A lone tryptophan sits in a loop beside the strands that form this binding site on the stress-response A/B barrel domain-containing protein from Xylariales. The binder is an 87-residue minibinder. All structures and outcomes here are a model's predictions, and none has been checked by experiment.

Target sequence: MTLTRIFTFAIADEAAQDFAVSTFNGFKDTCKKNGASYIVATHAAKVKVLKDTSGGAAWTVYASITFQSEDDANYFAHEDPVNQEVKAKNKDMTASFCVIQGSFS

Starting binder: NNNSSSSVSKKEKKELKKLLKEAEKELKELRKKKSKKELKKFIKRIEKEINRRAPSMGVKVELGPKITAPQAISVINMVLALVKAQQ

Backbone model:
């Protein structure tokens, strides 16, 4: 059974949206653990919210990363140098975001 | 299937759904008051409660520091959808 982390961002700037999509779609190939790829799948896209009962969440980018284990997900979040550099370069981005983890069978 | 495991999952699922619906109501009330301090405290409490209860259902969340009330409500509805999708 795999697990997936879903990332949603309220990024207003279109170039920043494009960068986020490209970066997330690249993680499957760029992220390594002990010299080997460990990410099962990535998806990312600009989104248009068709129905919003929340009163204005304004999500513009959706991404997902699928892992074999929670250990791998935590490695991505806290240790992966590729992800850490992305976080550091974008820490000043004004986007609000959330991460949701779910398991799919 | 373990009856104990299945029974606990159904009860925990029901309790989490109730907590999330109540949280949505409270977020709407706090939004009316426009108290940023109370809103931030409540959003943090919701995050903690989800992460205490939902891991048994394979669900966890992380909310960025700039989350607004509408965004928190959106997260609640996404968690509800994930919980409902479990078999």
């Amino acid at each position: 059974m795999t697990l997936t982390r879903i990332f949603t961002f309220a990024i207003a700037d279109e170039a920043a949206q494009d960068f986020a999509v490209s970066t997330f779609n690249g993680f499957k190939d760029t992220c390594k653990k002990n010299g080997a790829s460990y990410i099962v799948a990535t998806h990312a896209a600009k989104v248009k919210v068709l129905k919003d009962t929340s009163g204005g969440a304004a999500w513009t980018v959706y991404a997902s990363i699928t892992f074999q284990s929670e250990d791998d997900a935590n490695y991505f979040a806290h240790e992966d140098p590729v992800n850490q550099e992305v976080k550091a370069k974008n820490k000043d981005m004004t986007a609000s975001f959330c991460v949701i983890q779910g398991s799919f069978s | 299937n373990n009856n104990s495991s299945s029974s606990v999952s159904k009860k925990e699922k029901k309790e989490l759904k109730k907590l999330l619906k109540e949280a949505e109501k409270e977020l709407k009330e706090l939004r009316k008051k426009k108290s940023k301090k109370e809103l931030k405290k409540f959003i943090k409490r919701i995050e903690k409660e989800i992460n205490r209860r939902a891991p048994s259902m394979g669900v966890k969340v992380e909310l960025g520091p700039k989350i607004t009330a509408p965004q928190a409500i959106s997260v609640i509805n996404m968690v509800l959808a994930l919980v409902k999708a479990q078999q």

At the start, binder residues K60, E62 and G64 form backbone hydrogen bonds with target Q101, V99 and F97, pairing strand with strand. On the binder's third helix, Q71 and S74 meet the tryptophan, target W59, while V75, M78 and L82 rest against target C98, I100 and F104. Each round mutates the running best, initially this design, and is compared with it.

Round 1 tries R31F/E62H, which ranks about the same and is set aside. Phenylalanine gives up the arginine's hydrogen bond to the backbone of target G55. Histidine keeps the strand pairing with target V99, which uses only backbone atoms, and also reaches target F97.

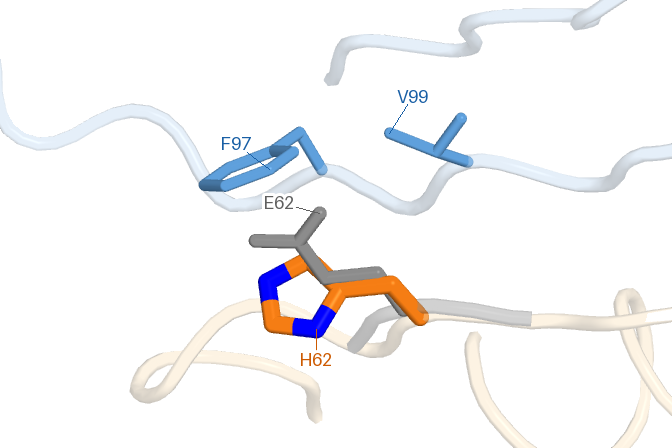
E62H near target F97 and V99, with the old side chain gray, the new one orange and target residues blue. In every panel, a dashed line is a polar contact in that particular model; the description keeps to bonds found in a majority of the models.

In round 2, G58K/A69V/Q86S ranks better and becomes the running best. Where the loop glycine only grazed the target, lysine lies against target L3, forms a salt bridge with E70 and makes a backbone hydrogen bond to Q101. Binder M57 also gains a backbone bond with target S103. The other mutations, both in the third helix, make no lasting contact, so G58K is the likeliest cause, though it is not isolated.

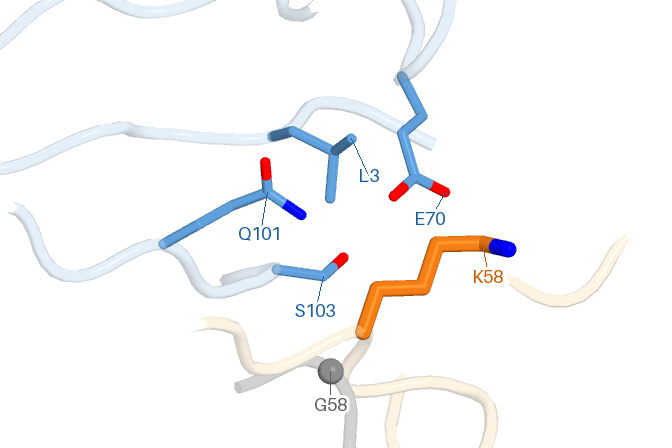
G58K with target L3, E70, Q101 and S103.

Round 3, L19F/K58G/V69A, is predicted to diminish binding and is dropped. Restoring glycine removes the lysine's contacts and the neighboring bond to target S103, while binder positions 19 and 69 stay off the interface. This supports a role for K58 without separating it from V69.

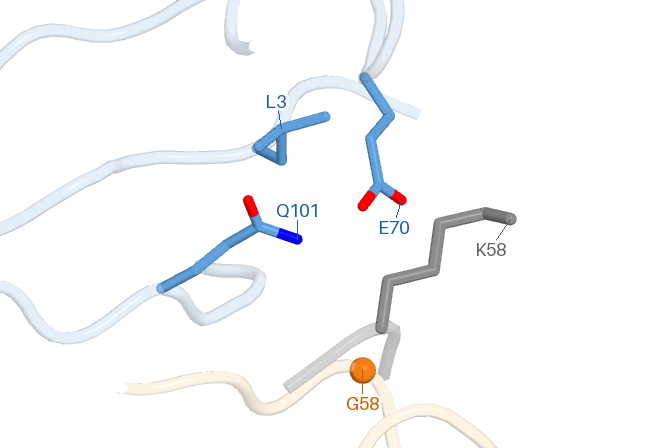
K58G beside target L3, E70 and Q101.

With R31L/V59H in round 4, the modelled interaction gets weaker, so the running best stands. The loop histidine adds a hydrogen bond to the backbone of target Q101, but leucine cannot replace the arginine's bond to target T53, and binder Q71 loses its bond to target S96. These losses may outweigh the addition.

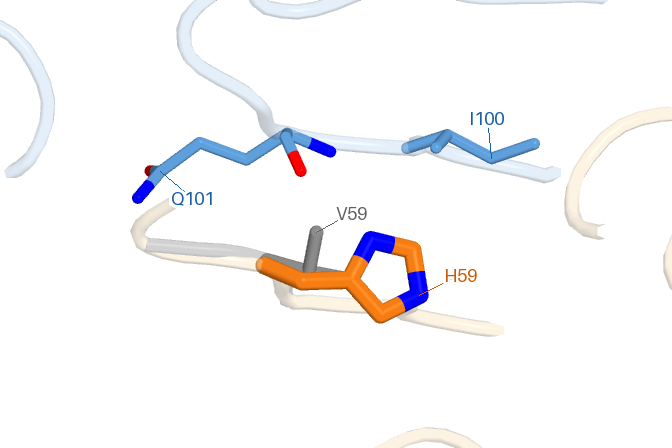
V59H near target I100 and Q101.

Round 5 makes a single mutation, A72L, for a predicted gain that is carried forward. Neither side chain at this third-helix position holds a contact with the target. Elsewhere, binder S7 meets target M1, and binder K66 trades a hydrogen bond for packing at target S96. Leucine may steady the binder's own fold, but the contacts do not settle the reason.

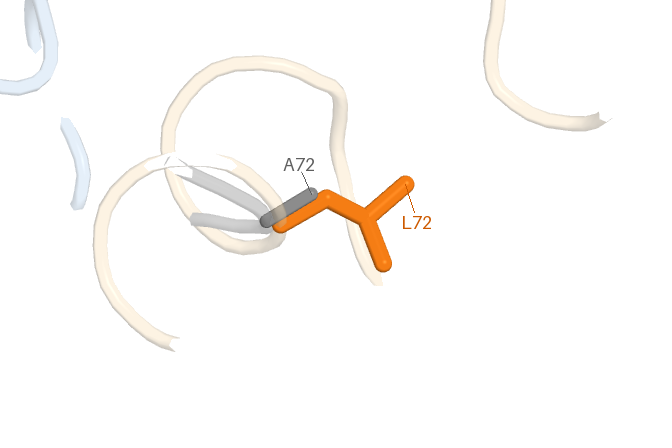
A72L, with no target residue close enough to draw.

In round 6, I67Q/V79T ranks far worse and is discarded. Binder V79 in the third helix had leaned on target I100, which threonine hardly reaches. Loop position 67 only brushes the target either way. Both mutations make a hydrophobic side chain polar, which plausibly loosens packing against the target strand or within the binder.

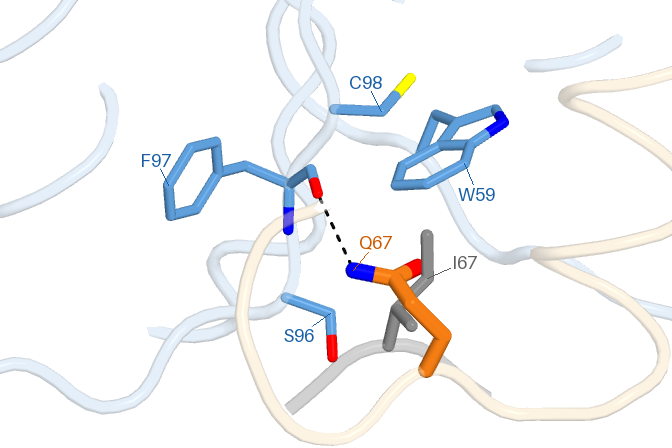
I67Q with target W59, S96, F97 and C98.

Round 7, K41A/L63I/V75T, leaves the ranking essentially unchanged and is not kept. Threonine, similar in shape to valine, still sits against target C98. The strand's position 63 remains marginal to the interface, and position 41 in the second helix stays out of it.

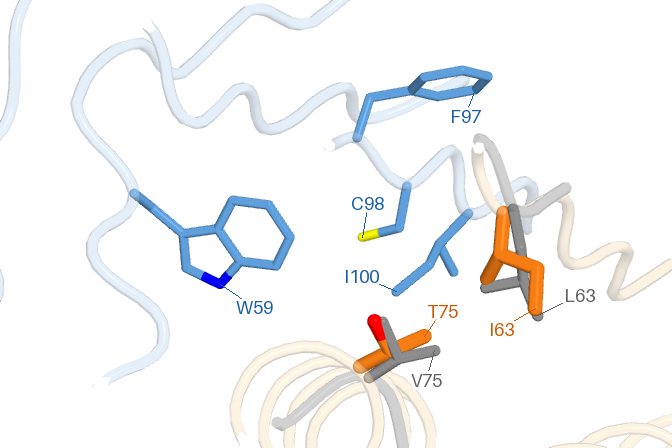
V75T and L63I near target W59, F97, C98 and I100.

M57T/V61L, in round 8, ranks about level with the running best, which stays. Threonine preserves the loop's backbone bond to target S103. Leucine in the strand reaches target I100, while binder K60 loses its salt bridge with target E70, so the changes may offset each other.

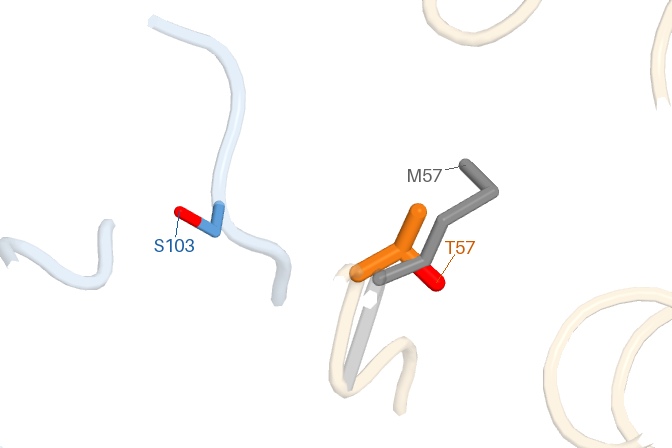
M57T beside target S103.

Round 9 introduces K17R/V59Y, which is predicted to boost binding and is adopted. Valine scarcely met the target, whereas the larger tyrosine lies against target I100 and F104. Binder L82 picks up target I6 and I100, as binder M78 leaves the latter. Fuller coverage of this hydrophobic patch may explain the gain, although K17R, off the interface in the first helix, could contribute.

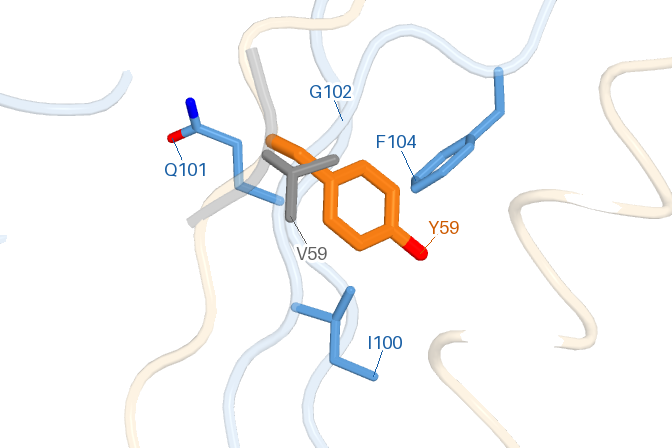
V59Y with target I100, Q101, G102 and F104.

Round 10, G64L/P65L/N77S, brings a large predicted loss and is rejected. The model cannot place this variant reliably, so only the old contacts offer clues. Binder G64 bonded to the backbone of target F97, binder P65 rested on that residue, and binder N77 bonded to target T53. Glycine and proline may give the loop a shape that leucines cannot reproduce.

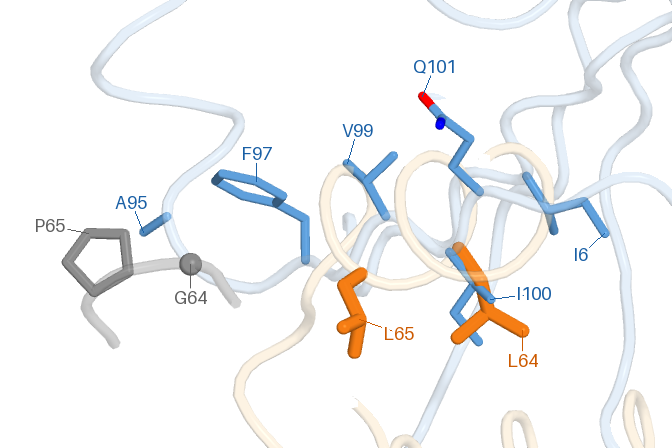
G64L and P65L laid onto the earlier design's pose, near target A95, F97 and V99.

In round 11, V8L/Y59V/E62M is more likely to bind, by the model, and becomes the running best. Methionine keeps the backbone bond and packing at target V99, a hydrophobic neighbor that may suit it better than it suits glutamate. Binder M78 regains target I100, and L8 makes no steady contact. Yet the tyrosine's packing disappears, and binder K58 loosens its hold on target L3 and Q101. The contacts explain this gain only partly, but the tyrosine is evidently dispensable.

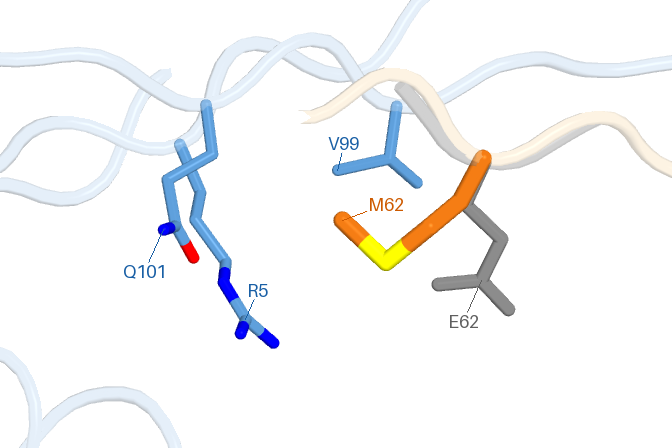
E62M near target R5, V99 and Q101.

Round 12 tests S56H/M57F/K60I, and the modelled interaction gets much weaker, so none is retained. Isoleucine keeps the contacts with target Q101 and removes a positive charge near target R5, while binder position 56 stays peripheral. Phenylalanine, however, loses both the backbone bond to target S103 and methionine's packing against target F104, suggesting that this end of the pairing comes loose.

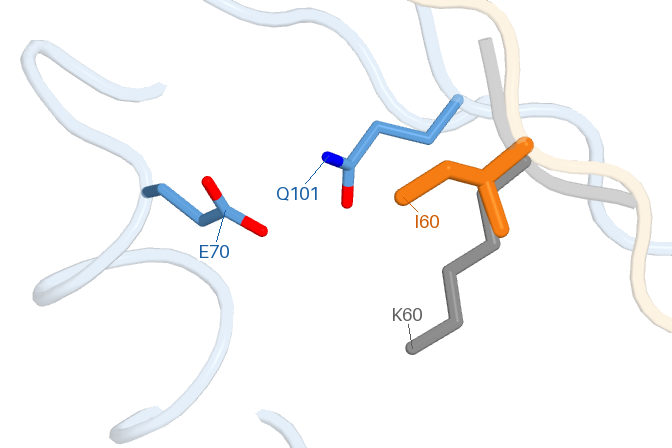
K60I beside target E70 and Q101.

E38A/K58G/M78Q, in round 13, ranks far worse and is left behind. Binder M78 spanned target T8, W59 and I100, whereas polar glutamine holds only I100. Binder V79 also slips off that residue, and the bond to target S103 again vanishes with K58G. Position 38 makes no lasting contact, so the damage probably lies in the third helix, the loop or both.

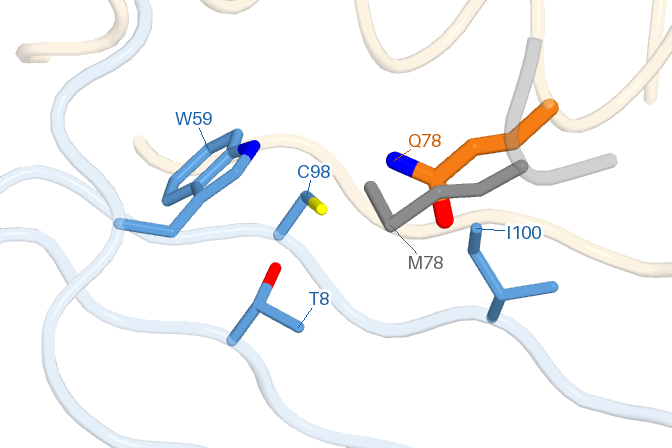
M78Q with target T8, W59, C98 and I100.

Round 14, K66I/Q71R/L82F, is predicted to diminish binding sharply, leaving the running best in place. Arginine still bonds to the backbone of target A57 but lacks glutamine's hydrogen bond to target S96. Isoleucine swaps packing at target T94 and S96 for a backbone bond, and phenylalanine meets target G102 and F104 but misses I6. The bulkier helix residues may fit less precisely, though no single mutation can be blamed.

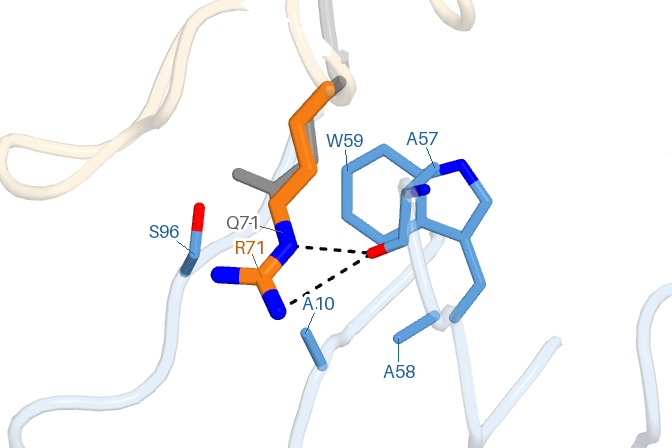
Q71R among target A10, A57, A58, W59 and S96.

In round 15, P70V/Q71R/L82G is far less likely to bind, by the model, and is dropped. No dependable pose emerges. Binder P70 had nestled against target G55 and G56, Q71 against target W59, and L82 against target I6 and F104. Altering the first two while removing the leucine side chain probably unseats both ends of the helix.

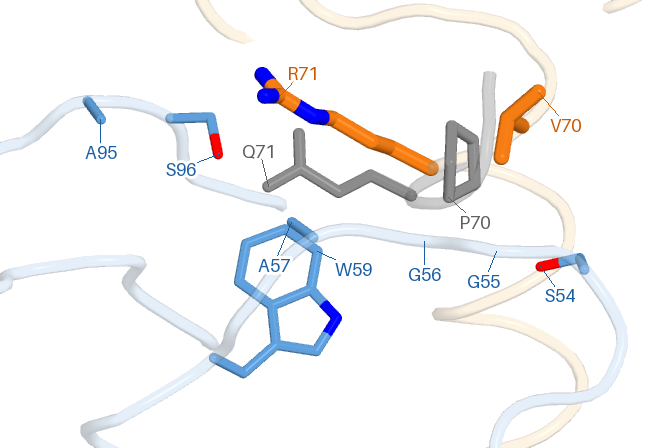
P70V and Q71R near target G55, G56, A57, W59 and S96.

Round 16 applies M57I/K58Q/G64L, a large predicted loss that is not carried forward. The variant's placement is uncertain. Binder M57 and G64 had secured the two ends of the pairing, at target S103 and F97. Both variants containing G64L lack a reliable pose, which hints that glycine matters here, though it is never changed alone.

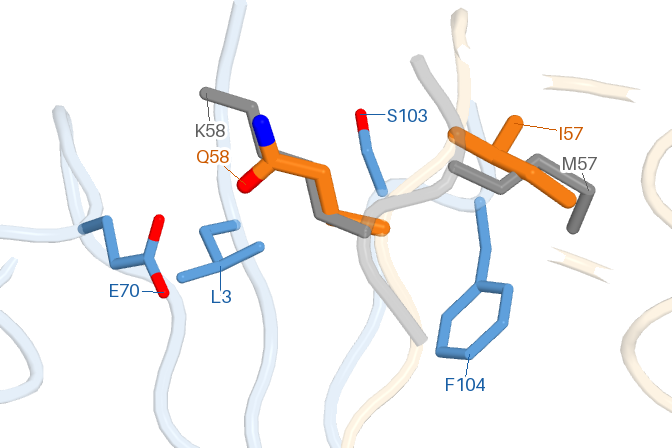
M57I and K58Q laid onto the earlier design's pose, with target L3, E70, S103 and F104.

With S5R/K60E/I73L in round 17, the design ranks far worse, and the running best holds. Binder K60 paired with target Q101 close to the positive target R5, so glutamate might seem attractive, but it could repel target E70, the lysine's occasional partner. Binder positions 5 and 73 had little or no contact. Without a trustworthy pose, the cause remains open.

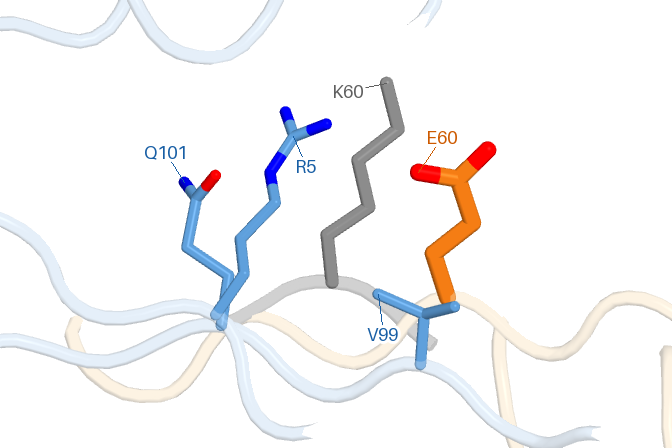
K60E near target R5, V99 and Q101.

The overall best is the design from round 11, which carries V8L/K17R/G58K/E62M/A69V/A72L/Q86S. It ranks far better than the start, and its interface is predicted with confidence.

Final binder: NNNSSSSLSKKEKKELRKLLKEAEKELKELRKKKSKKELKKFIKRIEKEINRRAPSMKVKVMLGPKITVPQLISVINMVLALVKASQ

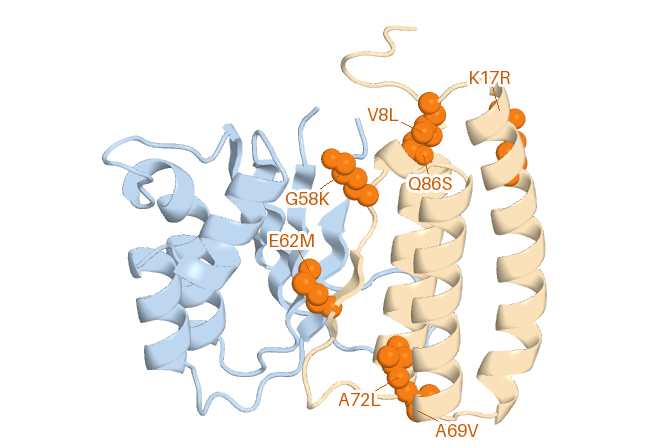
The final complex, with the target pale blue, the binder pale orange and side chains that differ from the start as orange spheres.

The predictions favor a binder that pairs its backbone with the target strand, through positions 57, 60, 62 and 64 opposite target S103, Q101, V99 and F97. Position 57 accepts methionine or threonine, and 62 tolerates several side chains, with methionine in the best design. Lysines at 58 and 60 and the G64–P65 loop appear worth keeping, as does leucine at 72, despite its lack of direct contact.

Along the third helix, the predictions favor proline at 70 against the target's glycine loop, and hydrogen-bonding Q71 and S74 around target W59. A small side chain suits 75, and aliphatic M78, V79 and L82 cover target T8, I100, I6 and F104. The changes to avoid, each seen only alongside other mutations, are polar residues at 67, 78 or 79, arginine at 71, phenylalanine at 57 or 82, glycine at 58 or 82, glutamate at 60 and leucine at 64.